# Fitting an antibody to a ThiS family protein

A methionine, with its flexible, sulfur-containing side chain, sits in a surface loop of a ThiS family protein from Hydrocarboniphaga. Together with a nearby tryptophan and a proline-rich stretch near the C-terminus, it marks the site for our antibody Fv. All structures and binding outcomes here are computed predictions, and none has been measured.

Target: MESMNTITIRFWGITARLAGAEQRVLQLSAGARVADAVEHLRLDATLSGELPRCAYAVGDDMVGLDHPLADGDELSVLPPVSGG

Starting antibody: VH: DVQLQESGPSLVKPSQTLSLTCSVTGDSITSDDWSWIRKFPGNRLEYMGYVNYLGFIFYNPSLKSRISITRDTSKNQYYLDLNSVTTEDTATYYCANTGNGYWGQGTLVTVSA VL: DIVLTQSPATLSVTPGNSVSLSCRASQSIEDFLHWYQQKSHESPRLLIKYADELESGIPSRFRGRGRGTRFRLSINSVETEDFGMYFCQQSYDLPPTFGGGTKLEIK

Computed backbone of the complex, before any changes:
């Protein structure tokens, strides 16, 4: 079996409601980036419409799509400010 | 009628810390994202960082070892600290809510001995 | 970082004529491209967000278009208050970045 990193996805605001959970666990190949996690989340039809306008954080820091993910990282999915 | 206003010193010596305050009226700083952006001589703009509505922080990697952005929700203010400045940090500094296109008037900070 | 290249650097125009300003991204940014105007001694003013969405209070002579790597800002029948700097900005990826600007000047 190939080496896999365990990434915890944390959903905030409307994304938690759409996901039906506050967290999910993803298994991603070593060397995966935030973009890869987002592509996996796009397979969920309830999330796919919201994800294009979301921002992402690893730990407490906002990150871009090219940010590398390490085993045990927590990736937050942050919806945009509504109405504003 | 959201308004942003920068305040702080206009002159800072090299190696010191540049500290600026943005005062926000007309909206709560917990309801949106708040940025610091600077404009160098010659019209080059640099996005320095922001604090989002949940308190998450972004720092431009070019500044990450030197920059700090914080907020005080009770005063409806947010702050920029930029450590170890040089003359290359001379610029007009803006606080901004870029999602809605609201900018402060800008404050020129000169770094000079 | 995503580089935005604006052209031309300076554009001279007689009021009443129309112009088109270019912004090119070093990679696809979909429609996450925004346009600002900055006049002398003023703060930037948001004109267009998401390539083609005109902001409230901005005159309809301003129009944005584009997707991917190529974007344009058009101004029909330029008025004297339109002279100044124009910047594009991307919000597709961190850090957000700005173009180098186009100066719109009379004649």
């Amino acid at each position: 079996m190939e080496s896999m990193n365990t990434i915890t996805i944390r959903f905030w605001g409307i994304t938690a409601r759409l996901a039906g959970a506050e967290q999910r666990v993803l298994q991603l190949s070593a060397g995966a980036r935030v973009a890869d996690a987002v592509e996996h989340l796009r397979l969920d039809a309830t999330l796919s419409g919201e994800l294009p306008r979301c921002a992402y954080a690893v730990g407490d820091d906002m990150v871009g799509l090219d940010h590398p993910l390490a085993d045990g990282d927590e990736l937050s999915v942050l919806p945009p400010v509504s109405g504003g | 009628d959201v308004q942003l206003q920068e305040s702080g010193p206009s002159l800072v010596k090299p190696s010191q810390t540049l500290s600026l305050t943005c005062s926000v009226t007309g909206d709560s700083i917990t309801s949106d994202d708040w940025s610091w952006i600077r404009k160098f001589p010659g019209n080059r703009l640099e996005y320095m960082g922001y604090v989002n509505y949940l308190g998450f922080i972004f720092y431009n990697p070019s500044l990450k070892s030197r920059i700090s952005i914080t907020r005080d929700t009770s005063k409806n203010q947010y702050y920029l600290d930029l450590n170890s400045v040089t003359t290359e940090d001379t610029a007009t500094y803006y606080c901004a809510n870029t999602g809605n296109g609201y900018w402060g008037q800008g404050t020129l900070v000169t770094v000079s001995a | 970082d995503i580089v935005l290249t604006q052209s031309p650097a300076t554009l001279s125009v007689t009021p009443g004529n129309s112009v088109s300003l270019s912004c090119r991204a070093s990679q696809s940014i979909e429609d996450f491209l925004h346009w600002y105007q900055q006049k002398s001694h003023e703060s930037p003013r948001l004109l267009i967000k998401y390539a083609d969405e005109l902001e409230s209070g901005i005159p309809s002579r301003f129009r944005g278009r584009g997707r991917g790597t190529r974007f344009r800002l058009s101004i029909n029948s330029v008025e004297t208050e339109d002279f100044g700097m124009y910047f594009c900005q991307q919000s597709y990826d961190l850090p957000p970045t700005f173009g180098g600007g186009t100066k719109l000047e009379i004649k």

H: and L: mark the antibody's heavy and light chains, each numbered sequentially rather than by an antibody scheme. Residues without a prefix belong to the target. Each variant is built on the baseline, the best design so far, and compared with it.

## 1. H:I57V

H:Ile57, in CDR-H2, forms a backbone-to-backbone hydrogen bond with Met62. Does shortening it to valine matter?

The variant is level with the baseline by the score, so isoleucine stays. Valine keeps the bond and adds a similar one to Asp60. The contact runs through the main chain, which probably lets either β-branched residue serve.

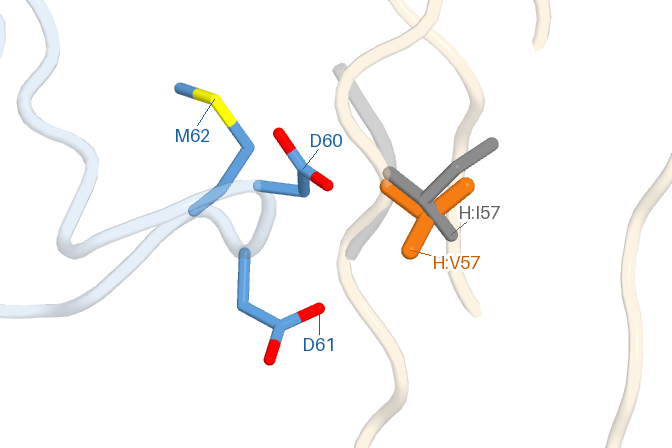
H:I57V beside Asp60, Asp61 and Met62, with the old side chain gray, the new one orange and target residues blue. Here and below, any dashes link polar atoms that lie close in one sampled model; a bond that most other predictions lack is treated as absent in the text.

## 2. H:F56V

Next door, H:Phe56 lies against Trp12, Ala57, Asp60, Met62 and Leu78. Can valine, also hydrophobic, stand in?

This variant is inferior by the score and is set aside. The model cannot place it reliably, so its contacts are unknown. Valine is plausibly too small to span the patch that the ring covers.

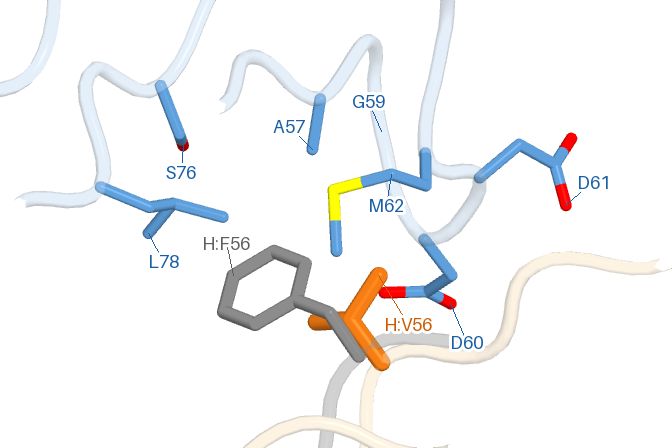
H:F56V with Ala57, Asp60, Met62 and Leu78.

## 3. H:D32V

In CDR-H1, H:Asp32 rests against Val81. What happens when a nonpolar valine faces that nonpolar neighbor?

By the score the result is inferior, and aspartate remains. No dependable binding mode emerges to explain why. Aspartate may help shape its own loop, a job that valine could not take over.

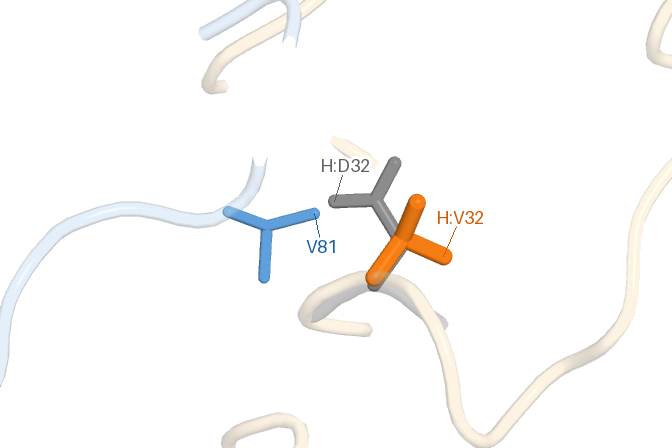
H:D32V next to Val81.

## 4. H:Y53K

H:Tyr53, in CDR-H2, hydrogen-bonds to the backbone of Pro79 and leans on Val81. Could lysine, another hydrogen-bond donor, do the same?

Lysine proves inferior by the score and is dropped. Its complex is too uncertain to read, but a flexible, charged chain is probably a poor substitute for a flat ring against proline and valine.

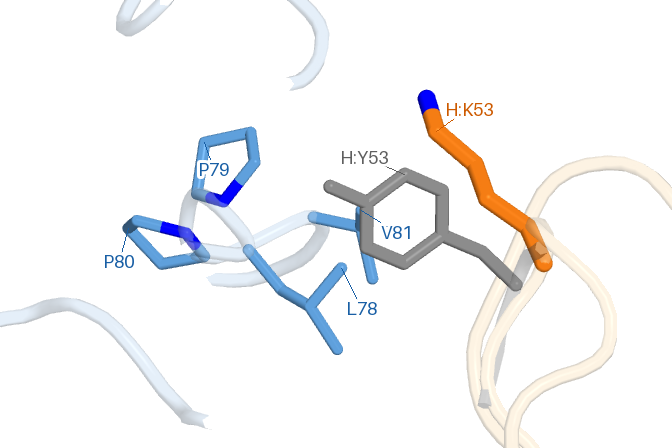
H:Y53K near Pro79, Pro80 and Val81.

## 5. H:F58I

H:Phe58, also in CDR-H2, presses against Met62. Will isoleucine suit the methionine as well?

The variant is far inferior by the score, so the baseline stands. There is no trustworthy arrangement to inspect. Methionine often packs favorably on aromatic faces, and isoleucine offers none.

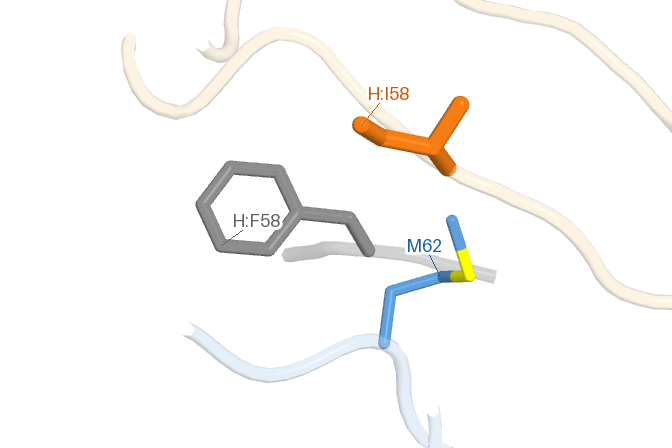
H:F58I beside Met62.

## 6. H:Y50Q

H:Tyr50 is another CDR-H2 ring touching Met62. How does a slimmer, polar glutamine fare here?

It is far superior by the score, and H:Y50Q enters the baseline. Glutamine only grazes Met62, but H:Asn52 now packs against that residue and H:Tyr53 reaches Pro80, while L:Leu94 loses contact with Gly64. Removing the bulky ring may let CDR-H2 settle more closely onto the target.

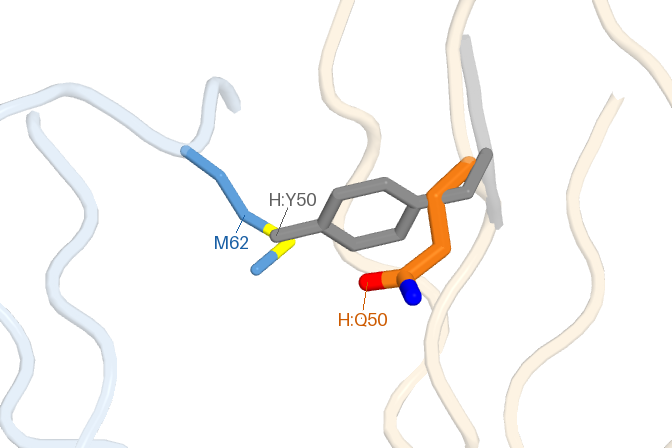
H:Y50Q beside Met62.

## 7. L:E30R

L:Glu30, in CDR-L1, just brushes Pro52. What does reversing its charge do?

The reversal is inferior by the score, and glutamate is kept. The arginine lands near Arg42, so repulsion is the likely cause. Elsewhere, H:Tyr53 gains packing on Pro79 and H:Leu54 on Leu78, while H:Ile57 loses a backbone bond to Asp60 that is present in this baseline.

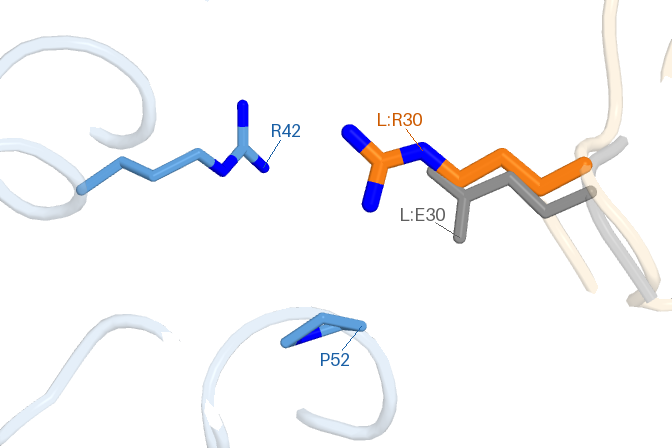
L:E30R with Arg42 and Pro52.

## 8. L:F32A

L:Phe32, in the same loop, covers the helical residues Pro52 and Arg53. What if it shrinks to alanine?

By the score the two designs are comparable, and the baseline keeps phenylalanine. Alanine hardly reaches Pro52, and H:Tyr53 lets go of Pro80. However, L:Glu30 now packs on Pro52 and forms a salt bridge with Arg42, L:Asp31 pairs with Arg53, and L:Asp93 no longer sits close to Asp66. Better electrostatics may offset the missing ring.

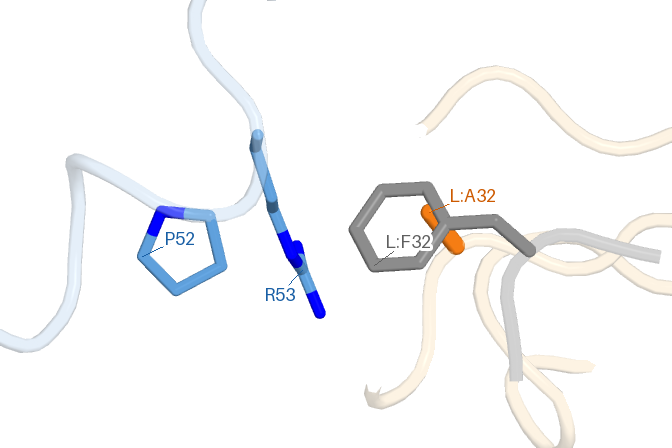
L:F32A facing Pro52 and Arg53.

## 9. L:D93L

L:Asp93, in CDR-L3, touches Gly64 and Leu65 and hydrogen-bonds to the Leu65 backbone, but lies near the like-charged Asp66. Is leucine a better fit?

Leucine is far inferior by the score and is not adopted. It still contacts Leu65, but the hydrogen bond and the Gly64 contact disappear. These seem to be worth more than relief from the charge repulsion.

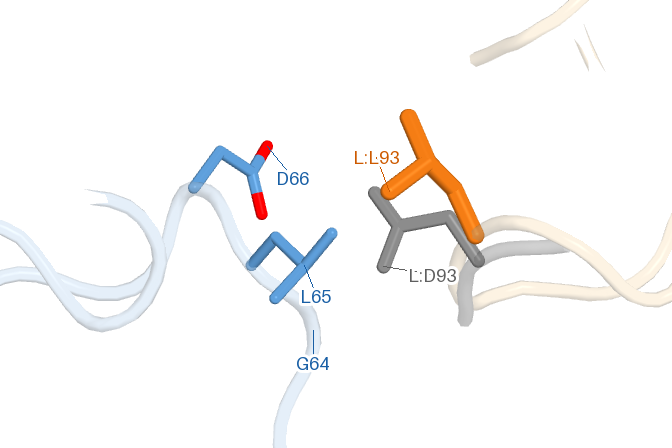
L:D93L with Gly64, Leu65 and Asp66.

## 10. H:F58I

H:Phe58 still lies against Met62, but the baseline now carries H:Gln50. Does isoleucine behave differently in this setting?

Once again the variant is far inferior by the score, and phenylalanine stays. This time we can see isoleucine touching Met62, while L:Asp93 loses its packing on Leu65. Mere contact appears insufficient: the ring may both suit the methionine and support neighboring CDR-L3.

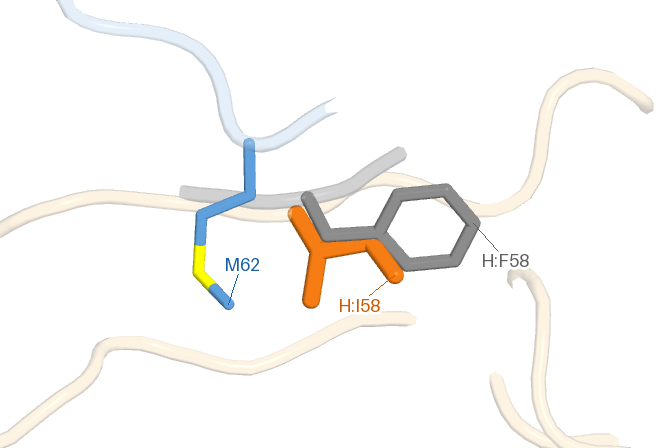
H:F58I and Met62.

## 11. H:G99N

H:Gly99, in CDR-H3, has no consistent contact with the target. What comes of giving it an asparagine side chain?

The variant is superior by the score, so H:G99N joins H:Y50Q in the baseline. Asparagine only skims Val81, and H:Leu54 picks up Leu78. These modest changes do not clearly explain the gain, though replacing glycine may steady the short loop.

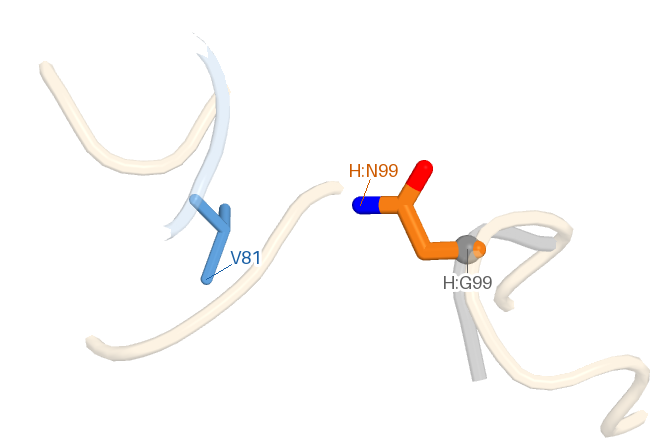
H:G99N near Val81.

## 12. L:F32W

We return to L:Phe32, lying over Pro52 and Arg53. How does the larger tryptophan compare?

It comes out inferior by the score and is discarded. Tryptophan touches the same residues, and L:Leu94 regains Gly64, so the contacts reveal no cause. Since alanine is tolerated, this position may have little to gain from ring area and little room for more.

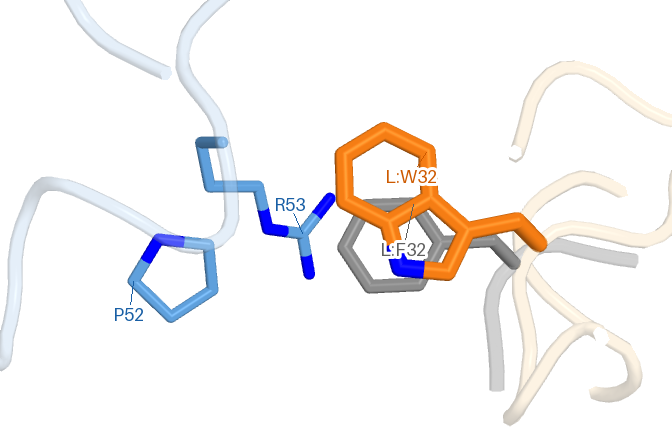
L:F32W against Pro52 and Arg53.

## 13. L:P96Y

L:Pro96, in CDR-L3, makes no lasting contact with the target. Does a tyrosine here make any difference?

By the score this variant is superior, and L:P96Y is carried forward. Tyrosine has no steady target contact either, so the effect is presumably indirect. This position typically lies where the heavy and light chains meet, and a ring could brace the binding loops there.

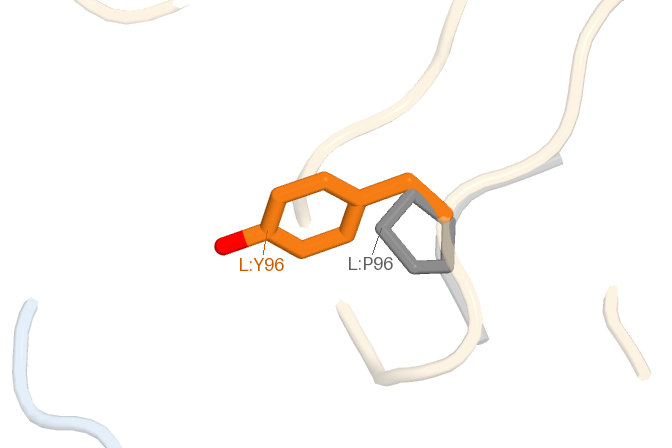
L:P96Y, with no target residue close enough to be drawn.

## 14. H:D33I

H:Asp33, in CDR-H1, makes only glancing contact with Val81. What would a hydrophobic isoleucine bring?

The result is far inferior by the score, leaving the baseline unchanged. Isoleucine and H:Gln50 both pack on Met62, and L:Tyr92 meets Leu65. But H:Asp32 loses Val81, and H:Phe56 loses Trp12 and Ser76. The new packing seems to shift the antibody away from more valuable contacts.

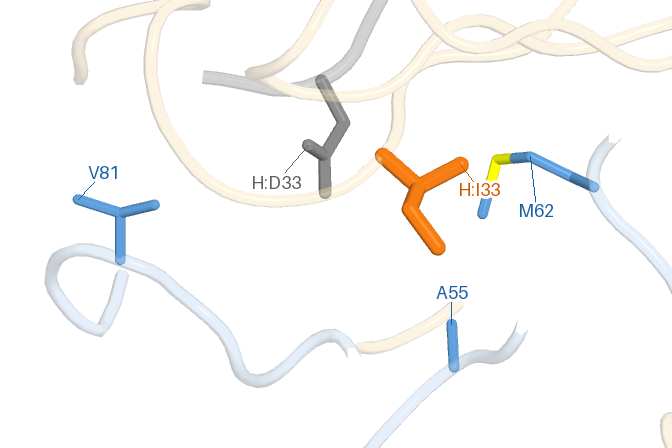
H:D33I with Ala55, Met62 and Val81.

## 15. H:F56M

In this baseline, H:Phe56 touches Trp12, Ala57, Asp60, Met62, Ser76 and Leu78. Can a long, pliable methionine cover that surface?

Methionine is far inferior by the score and is rejected. It retains only Asp60 and Leu78, and H:Tyr53 loses both its bond to Pro79 and its contact with Pro80. H:Gln50 gains Met62 and H:Ile57 bonds to the Asp60 backbone, apparently without making up the loss. Taken with the valine result, this suggests that the patch needs a broad, rigid ring.

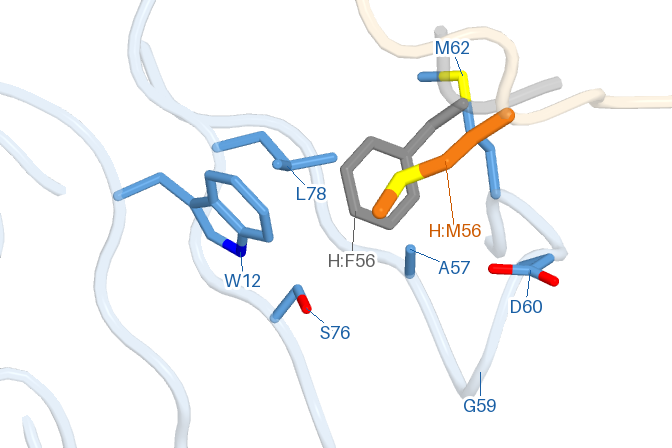
H:F56M among Trp12, Ala57, Asp60, Met62, Ser76 and Leu78.

## What does this target want?

The best design overall carries H:Y50Q/H:G99N/L:P96Y. It is far superior to the starting antibody by the score, and its interface is predicted with confidence.

Final antibody: VH: DVQLQESGPSLVKPSQTLSLTCSVTGDSITSDDWSWIRKFPGNRLEYMGQVNYLGFIFYNPSLKSRISITRDTSKNQYYLDLNSVTTEDTATYYCANTNNGYWGQGTLVTVSA VL: DIVLTQSPATLSVTPGNSVSLSCRASQSIEDFLHWYQQKSHESPRLLIKYADELESGIPSRFRGRGRGTRFRLSINSVETEDFGMYFCQQSYDLPYTFGGGTKLEIK

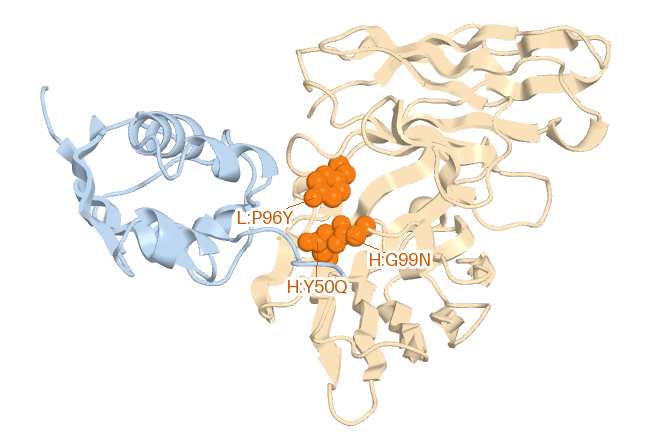
The whole final complex, with the target pale blue, the binder pale orange and side chains that differ from the start as orange spheres.

The predictions favor an interface carried by CDR-H2 aromatics: H:Phe56 across the patch around Trp12 and Leu78, H:Phe58 against Met62, and H:Tyr53 along Pro79 to Val81. H:Leu54 adds packing on Trp12, and H:Asn52 on Met62. H:Ile57 pairs with the Met62 backbone, a role that valine also fills. On the light chain, they favor L:Asp93 bonding to the Leu65 backbone, beside L:Leu94 on Met62 and Val63. L:Phe32 and L:Tyr50 meet Arg53, although the former can shrink to alanine.

Residues with little or no target contact matter too: the predictions prefer glutamine to tyrosine at H:50, asparagine to glycine at H:99, and tyrosine to proline at L:96. They argue against nonaromatic replacements at H:53, H:56 and H:58, hydrophobic substitutes for H:Asp32, H:Asp33 and L:Asp93, extra bulk at L:32, and a positive charge at L:30, near the target's Arg42.